Engineer: How does a binder grip a patch of aromatic and aliphatic side chains while also satisfying the polar backbone groups among them? That is the problem at this site on a putative phage metallopeptidase domain-containing protein.

The target sequence, possibly one domain of the protein, is: MRVRSVAKRVKFEFESAEDVKERIHEIVNKLDLGHVDVINVYCVRSTGSGARAYARIWGLSKIFQFAAGFKPTYVIEVLSHYYDKLSEEEKIKVLIHELMHIPKTFSGALKPHSGKHHRINSREVNKLFQQYMEVDL

The starting nanobody is: EVQLVESGGGLVQPGRSLTLSCAASGFDFGDDLFGWYRQAPGKQRELVAAIFFFRTNYADSVKGRFTISRDNAKNSIYLQMNSLRPEDTALYYCARFVDGGGGSFKIYWGQGTQVTVSS

Computed backbone of the complex, before any changes:
Amino acid sequence: MRVRSVAKRVKFEFESAEDVKERIHEIVNKLDLGHVDVINVYCVRSTGSGARAYARIWGLSKIFQFAAGFKPTYVIEVLSHYYDKLSEEEKIKVLIHELMHIPKTFSGALKPHSGKHHRINSREVNKLFQQYMEVDL
Amino acid sequence: EVQLVESGGGLVQPGRSLTLSCAASGFDFGDDLFGWYRQAPGKQRELVAAIFFFRTNYADSVKGRFTISRDNAKNSIYLQMNSLRPEDTALYYCARFVDGGGGSFKIYWGQGTQVTVSS
């Protein structure tokens, strides 16, 4: 009897996600998110992540900006296994949720889901989604 | 245990090329910020190149000659150094920047690999 070897662990890989980038530009425009410097928002599609999410947002902290010579930078990662199966409306809601983590200062920091003056939850996402749908209607 | 191991240094003639490698072990290679730094004798350590996902940054002195890249499948970061000059002679370090959360951070350094460009 032959014992089958376990498949090698899939390494975390990512590639540029132009479809997501186009959608982010559209959302930022339709929602008038003037604080979002879209040139410094990067979009990637990943495979092999251990996370169980549709998307994640990454911010580059000020100390790392200084140490590595970057300006404020954000990366929106969509996890291909979960995100690519979503409807177009669900994809938009996911991306709105990630954009809500970007503070008005565009500093590289991330807002938590709850704070003194804000909330990031499904109700707030749905409110912004309705605003998005109203543009060009 | 997190380890960064640089390799690929050596003695080369001006105008030649060299590729440095930085292999990571003891953690899942991922989406961290990585950099190459160098330090010449009697000088401060300086940034050479950095990479965060696809975003790269280069010191002005190496822009157009050096290229940083990553290969997540091999847990490795590379520095392709073209058109080497005597001024590039230094000990080259790989660095990994880790956000510890809540405003804290850690920097992991390799032991360095020597590059000598003789003239």
């Amino acid at each position: 009897m032959r014992v089958r070897s376990v498949a090698k662990r899939v390494k975390f890989e990512f590639e540029s996600a132009e479809d997501v980038k186009e959608r982010i530009h559209e959302i930022v425009n339709k929602l008038d998110l003037g604080h979002v410097d879209v040139i410094n928002v990067y979009c990637v599609r990943s495979t092999g992540s251990g996370a169980r999410a549709y998307a994640r947002i990454w911010g580059l902290s000020k100390i790392f900006q200084f140490a590595a010579g970057f300006k404020p930078t954000y990366v929106i990662e969509v996890l291909s296994h979960y995100y690519d199966k979503l409807s177009e409306e669900e994809k938009i809601k996911v991306l709105i949720h990630e954009l809500m983590h970007i503070p008005k200062t565009f500093s590289g920091a991330l807002k938590p889901h709850s704070g003194k003056h804000h909330r990031i939850n499904s109700r707030e996402v749905n409110k912004l989604f309705q605003q998005y749908m109203e543009v060009d209607l | 245990e997190v380890q960064l191991v640089e390799s690929g240094g050596g003695l080369v003639q001006p105008g030649r090329s060299l590729t440095l490698s930085c292999a990571a072990s003891g953690f899942d290679f991922g989406d961290d910020l990585f950099g190459w730094y160098r330090q010449a004798p009697g000088k401060q350590r300086e940034l050479v190149a950095a990479i965060f996902f696809f975003r790269t940054n280069y010191a002005d002195s190496v822009k157009g000659r050096f290229t940083i890249s990553r290969d997540n499948a091999k847990n490795s970061i590379y520095l392709q150094m073209n058109s080497l000059r005597p001024e590039d002679t230094a000990l080259y370090y790989c660095a990994r920047f880790v956000d510890g959360g809540g405003g804290s951070f850690k920097i992991y350094w390799g032991q360095g690999t020597q590059v000598t460009v003789s003239s």

Analyst: The site has two adjoining hydrophobic surfaces. A target helix presents Ile63, Phe64, Ala67 and Ala68, followed by Phe70 on a loop, while its strands present Phe14, Tyr42, Val44, Trp58 and Val75. Numbering is sequential along each chain, with no antibody scheme. Nothing here is measured in a lab: the structures and the effect of each mutation are computed predictions.

Engineer: With the starting nanobody as the baseline, what happens with Ala50 to Ile and Arg55 to Ser, both in CDR2?

Analyst: That variant ranks far worse. In the baseline, Ala50 sits against the target's Ala68 and Phe70, while Arg55 hydrogen-bonds to the target's Asn40, Tyr42 and Thr73. The model cannot place the mutated nanobody reliably, so there are no new contacts to read. A branched isoleucine may crowd the space alanine fits, but the two mutations are not separated.

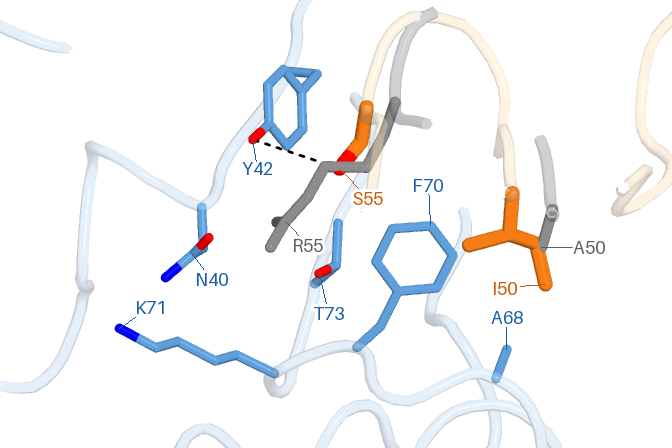
Binder Arg55 to Ser and Ala50 to Ile, with old side chains gray and new ones orange, near target Asn40, Tyr42, Ala68, Phe70 and Thr73 in blue. In every panel, a dashed line is a polar contact in that particular model; the text goes by what most predictions agree on, which may be fewer bonds.

Engineer: What about Gly30 to Pro in CDR1, with Ala50 to Lys?

Analyst: By the model, it is far less likely to bind, and again no dependable pose emerges. The original Gly30 only grazes the target's Phe12 and Phe14. Proline could restrict the loop's backbone, and lysine would bring a long, charged side chain up against the target's Ala68 and Phe70. Either could be responsible.

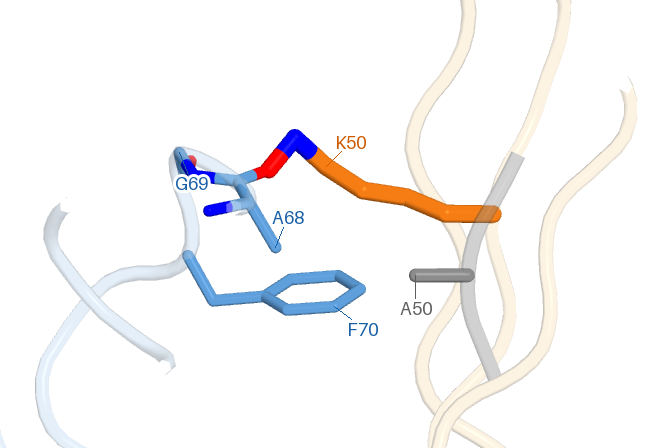
Binder Ala50 to Lys, beside target Ala68, Gly69 and Phe70.

Engineer: And Phe97 to Val alone, in CDR3?

Analyst: It is predicted to bind worse. Phe97 covers both Phe64 and Ala67 on the target helix, whereas valine reaches only Phe64. The binder's Phe105 picks up the contact with target Ala67, but that apparently does not make up for the missing ring. Being hydrophobic seems insufficient here without the reach.

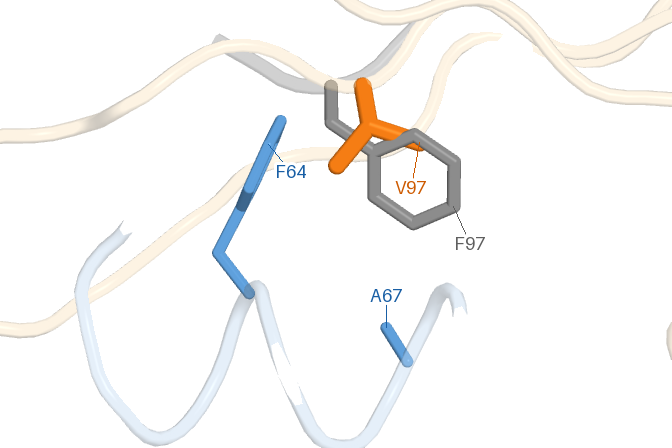
Binder Phe97 to Val, with target Phe64 and Ala67.

Engineer: How does Arg55 to Lys fare alongside Asn57 to Ser in CDR2?

Analyst: The pair ranks worse, so the start remains the baseline. Lysine still lies against the target's Tyr42 and Phe70 but makes none of arginine's hydrogen bonds. Asn57 bonds to the target backbone at Ala68 and Gly69, and the shorter serine keeps only the bond to Ala68. The binder's Tyr37 also loses its bond to the backbone of target Ala67. Poorer backbone pairing may contribute, though neither mutation can take the blame alone.

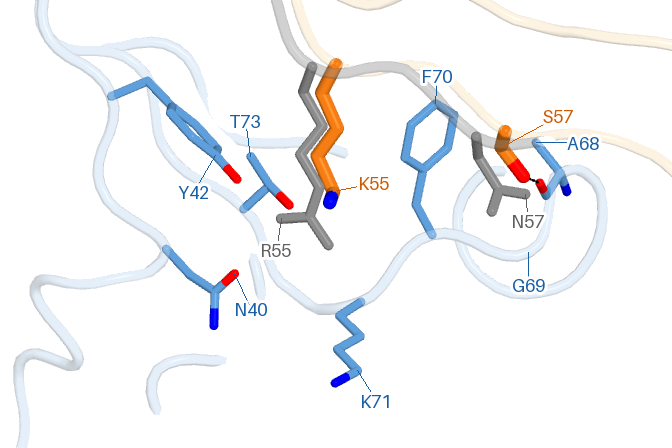
Binder Arg55 to Lys and Asn57 to Ser, among target Asn40, Tyr42, Ala68, Gly69, Phe70 and Thr73.

Engineer: Suppose we take Phe52 to Trp in CDR2 and Phe105 to Tyr in CDR3.

Analyst: Together they are expected to enhance affinity, and both enter the baseline. Trp52 keeps phenylalanine's contacts with the target's Leu60, Thr73 and Val75, gives up Phe70, and adds Trp58 and Gly59. Tyr105 rests on the target's Ile63 and Phe64, as its predecessor does. The broader indole ring covering more of the strands is a plausible explanation, but the gain belongs to the pair.

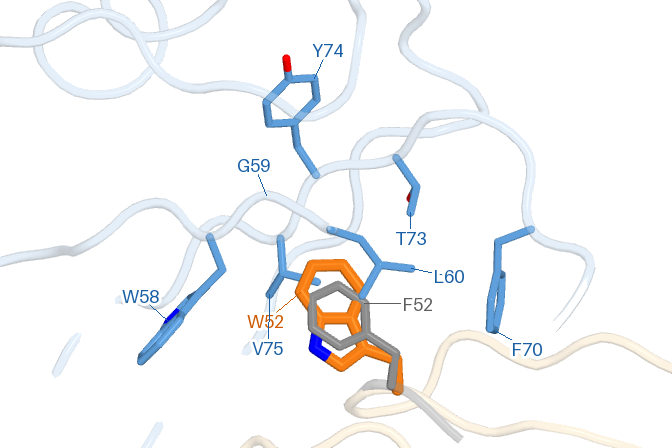
Binder Phe52 to Trp, with target Trp58, Gly59, Leu60, Phe70, Thr73 and Val75.

Engineer: On that baseline, what does Leu33 to Met do in CDR1?

Analyst: It ranks about the same, and leucine stays. Both side chains touch the target's Phe64, Ala68 and Phe70, and methionine also reaches its Leu60. The cost of ordering a more flexible chain may offset that added contact.

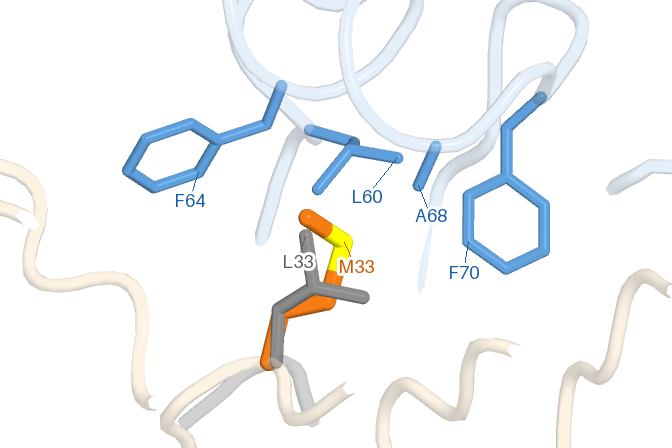
Binder Leu33 to Met, near target Leu60, Phe64, Ala68 and Phe70.

Engineer: What about Leu33 to Phe, combined with Phe53 to Ile in CDR2?

Analyst: That variant is predicted to bind far worse, with no trustworthy arrangement of the complex. It alters both hydrophobic contacts at once: Leu33 faces the target helix, while Phe53 lies among the target's Phe12, Phe14, Val44, Trp58 and Val75. A rigid ring might overfill the first space and isoleucine underfill the second, but their shares are unknown.

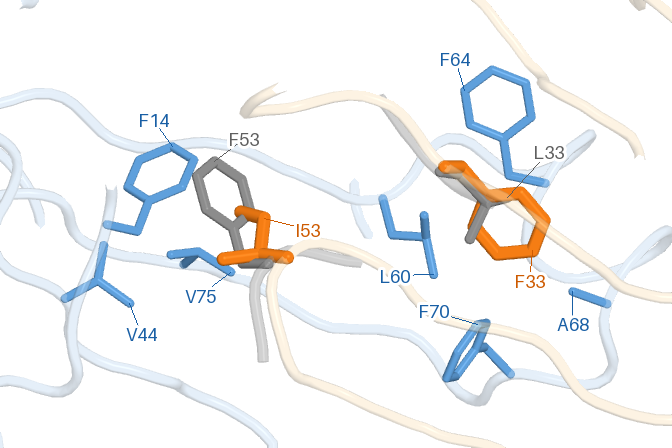
Binder Leu33 to Phe and Phe53 to Ile, with target Phe14, Val44, Phe64, Ala68, Phe70 and Val75.

Engineer: And Asp99 to Tyr in CDR3?

Analyst: Predicted binding is essentially unchanged, so aspartate remains. Asp99 hardly meets the target's Ser61 and Phe64. Tyrosine lies against both and hydrogen-bonds to that serine's side chain and backbone. These contacts do not explain the flat result, although new hydrogen bonds often just replace bonds to water.

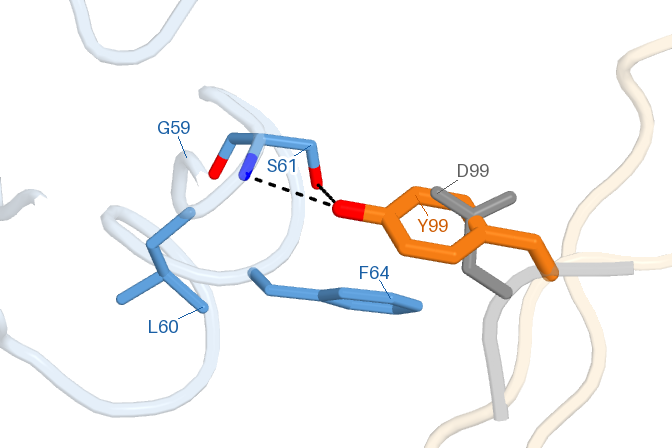
Binder Asp99 to Tyr, beside target Gly59, Leu60, Ser61 and Phe64.

Engineer: What happens with Arg55 to Ala on its own?

Analyst: It ranks far better and becomes the baseline. Just before this mutation, Arg55 hydrogen-bonds to the target's Tyr42 and leans on that ring and on Phe70. Alanine keeps only a nonpolar contact with Tyr42. Elsewhere, the binder's Phe97 gains target Ala68 as the binder's Ala50 loses it. The binder's Asn72 trades a hydrogen bond with target Phe12 for one with Lys11, and settles against target Phe14.

I infer that a bulky, charged group costs more here than its bonding repays, and that removing it lets the nanobody reseat. This also casts suspicion on the partner mutations in the earlier serine and lysine variants, though their baseline differs.

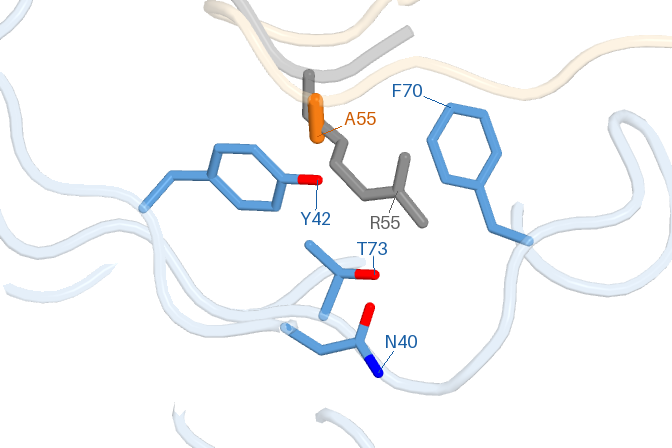
Binder Arg55 to Ala, with target Asn40, Tyr42, Phe70 and Thr73.

Engineer: How about its CDR2 neighbour, Phe54 to Val?

Analyst: The variant is about equally likely to bind, by the model, and is not kept. Valine retains the target's Phe14 and Val44, leaves Glu15 and Ser16, and meets Tyr42. The binder's Asn72 switches its hydrogen bond back to target Phe12. A smaller hydrophobic side chain seems sufficient at position 54.

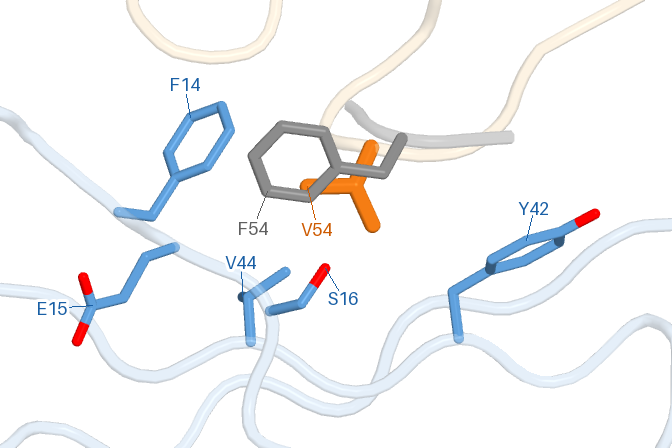
Binder Phe54 to Val, near target Phe14, Glu15, Ser16, Tyr42 and Val44.

Engineer: And if Phe54 to Val comes with Phe34 to Leu in CDR1?

Analyst: That combination ranks better, and both mutations are carried forward. Val54 makes the same contacts as it does alone. In the binder's framework, Ala73 gains target Glu13, Asn72 bonds to the backbone of target Phe12, and Asn72 and Asn75 release target Lys11. Since valine alone is neutral, the comparison points to Leu34, at least in this pairing. Yet neither phenylalanine nor leucine there touches the target consistently. An effect on the nanobody's internal packing is possible, but direct contacts do not explain it.

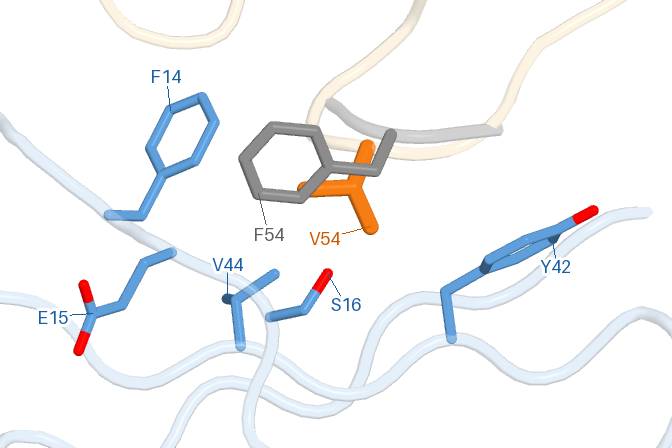
Binder Phe54 to Val in the paired variant, with target Phe14, Glu15, Ser16, Tyr42 and Val44.

Engineer: What does Ser104 to Arg do in CDR3?

Analyst: Expected affinity hardly moves, and serine stays. Either residue only brushes the target's Ile63, so the added charge probably remains in solvent.

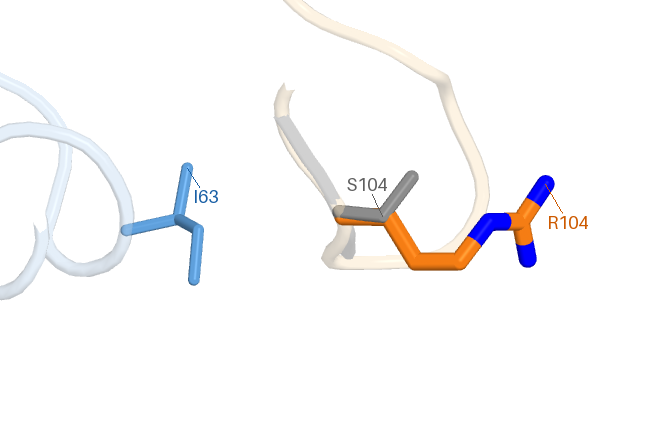
Binder Ser104 to Arg, beside target Ile63.

Engineer: Then Ser104 to Val, together with Phe53 to Ile?

Analyst: Those mutations are expected to reduce affinity, and the baseline holds. Val104, like serine, scarcely reaches target Ile63. Ile53 keeps the target's Phe14, Trp58 and Val75 but loses Phe12 and Val44, while the binder's Asp99 gains target Phe64. Losing the broad ring at 53 is the likelier cause, consistent with the other variant containing Ile53, although neither isolates it.

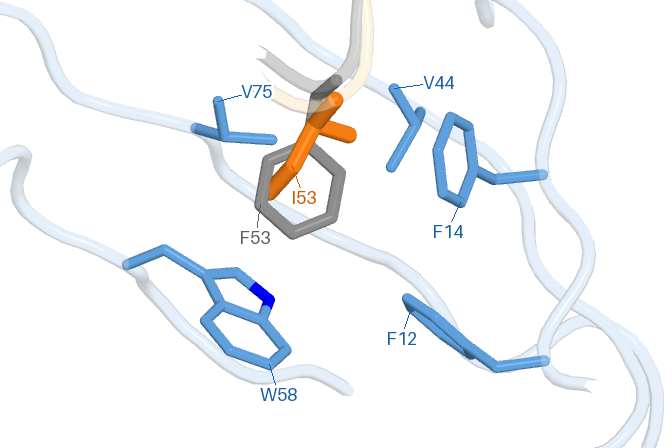
Binder Phe53 to Ile, among target Phe12, Phe14, Val44, Trp58 and Val75.

Engineer: What about Asp28 to Gln in CDR1 and Gly103 to Trp in CDR3?

Analyst: The variant ranks roughly level with the baseline, and neither is adopted. Glutamine gives up aspartate's salt bridge to target Arg9 and touches target Lys11 instead. Gly103 skims the target's Ile63, whereas tryptophan rests on its Lys62. A loss and a gain may cancel, or both positions may matter little.

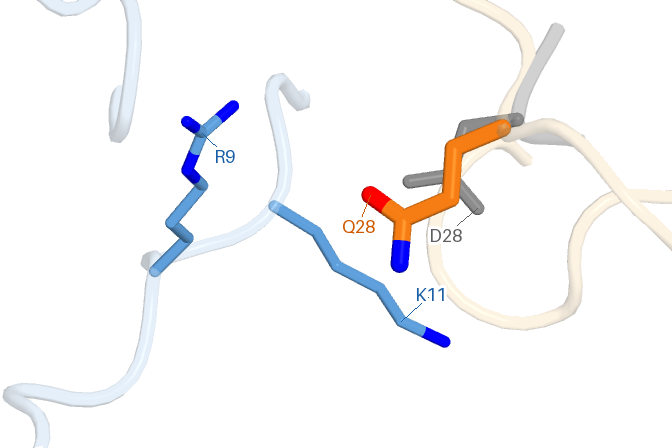
Binder Asp28 to Gln, with target Arg9 and Lys11.

Engineer: And Gly103 to Leu with Tyr105 to Arg?

Analyst: It is less likely to bind, by the model, and is set aside. Leu103 finds no lasting contact. Tyr105 spans the target's Ile63, Phe64 and Ala67, but arginine holds only Ile63. Other contacts shift too: for example, the binder's Phe97 loses target Ala68, while the binder's Tyr37 bonds to the backbone of target Ala67. Replacing a ring with a charge on this nonpolar helix face probably hurts, though leucine may contribute.

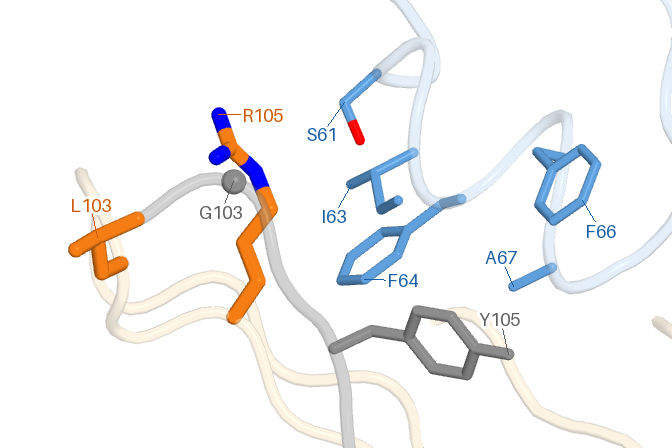
Binder Tyr105 to Arg and Gly103 to Leu, near target Ser61, Ile63, Phe64, Phe66 and Ala67.

Engineer: Which design ranks best overall?

Analyst: The one carrying Phe34 to Leu, Phe52 to Trp, Phe54 to Val, Arg55 to Ala and Phe105 to Tyr. It ranks far better than the start, and its interface is predicted with confidence.

Its sequence is: EVQLVESGGGLVQPGRSLTLSCAASGFDFGDDLLGWYRQAPGKQRELVAAIWFVATNYADSVKGRFTISRDNAKNSIYLQMNSLRPEDTALYYCARFVDGGGGSYKIYWGQGTQVTVSS

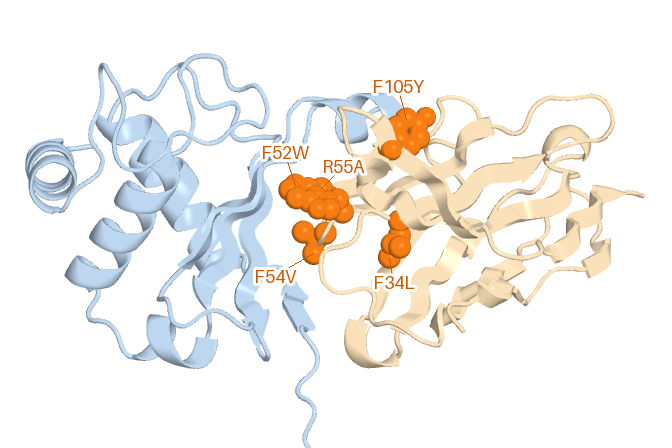
The whole final complex, with the target pale blue, the binder pale orange and the side chains that differ from the start as orange spheres.

Engineer: So what does this target want from a binder?

Analyst: The predictions favor aromatic cover on both hydrophobic surfaces. The binder's Trp52 and Phe53 spread over the target strands around Phe14, Trp58 and Val75. The binder's Phe97 and Tyr105 cover the helix around target Phe64, supported by leucine or methionine at binder position 33. The binder's Asn57 supplies hydrogen bonds to the target backbone where that helix ends.

Around those binder rings, the predictions favor modest side chains: alanine at 55 most clearly, probably alanine at 50, and leucine at 34 alongside valine at 54. Added contacts at 99 or 103 bring no evident benefit, and 104 tolerates a charge. The clearest things to avoid are arginine at 55 and shrinking Phe97. Paired mutations also argue, less certainly, against bulk at 50, proline at 30, a ring at 33, shortening Asn57, and removing the rings at 53 or 105.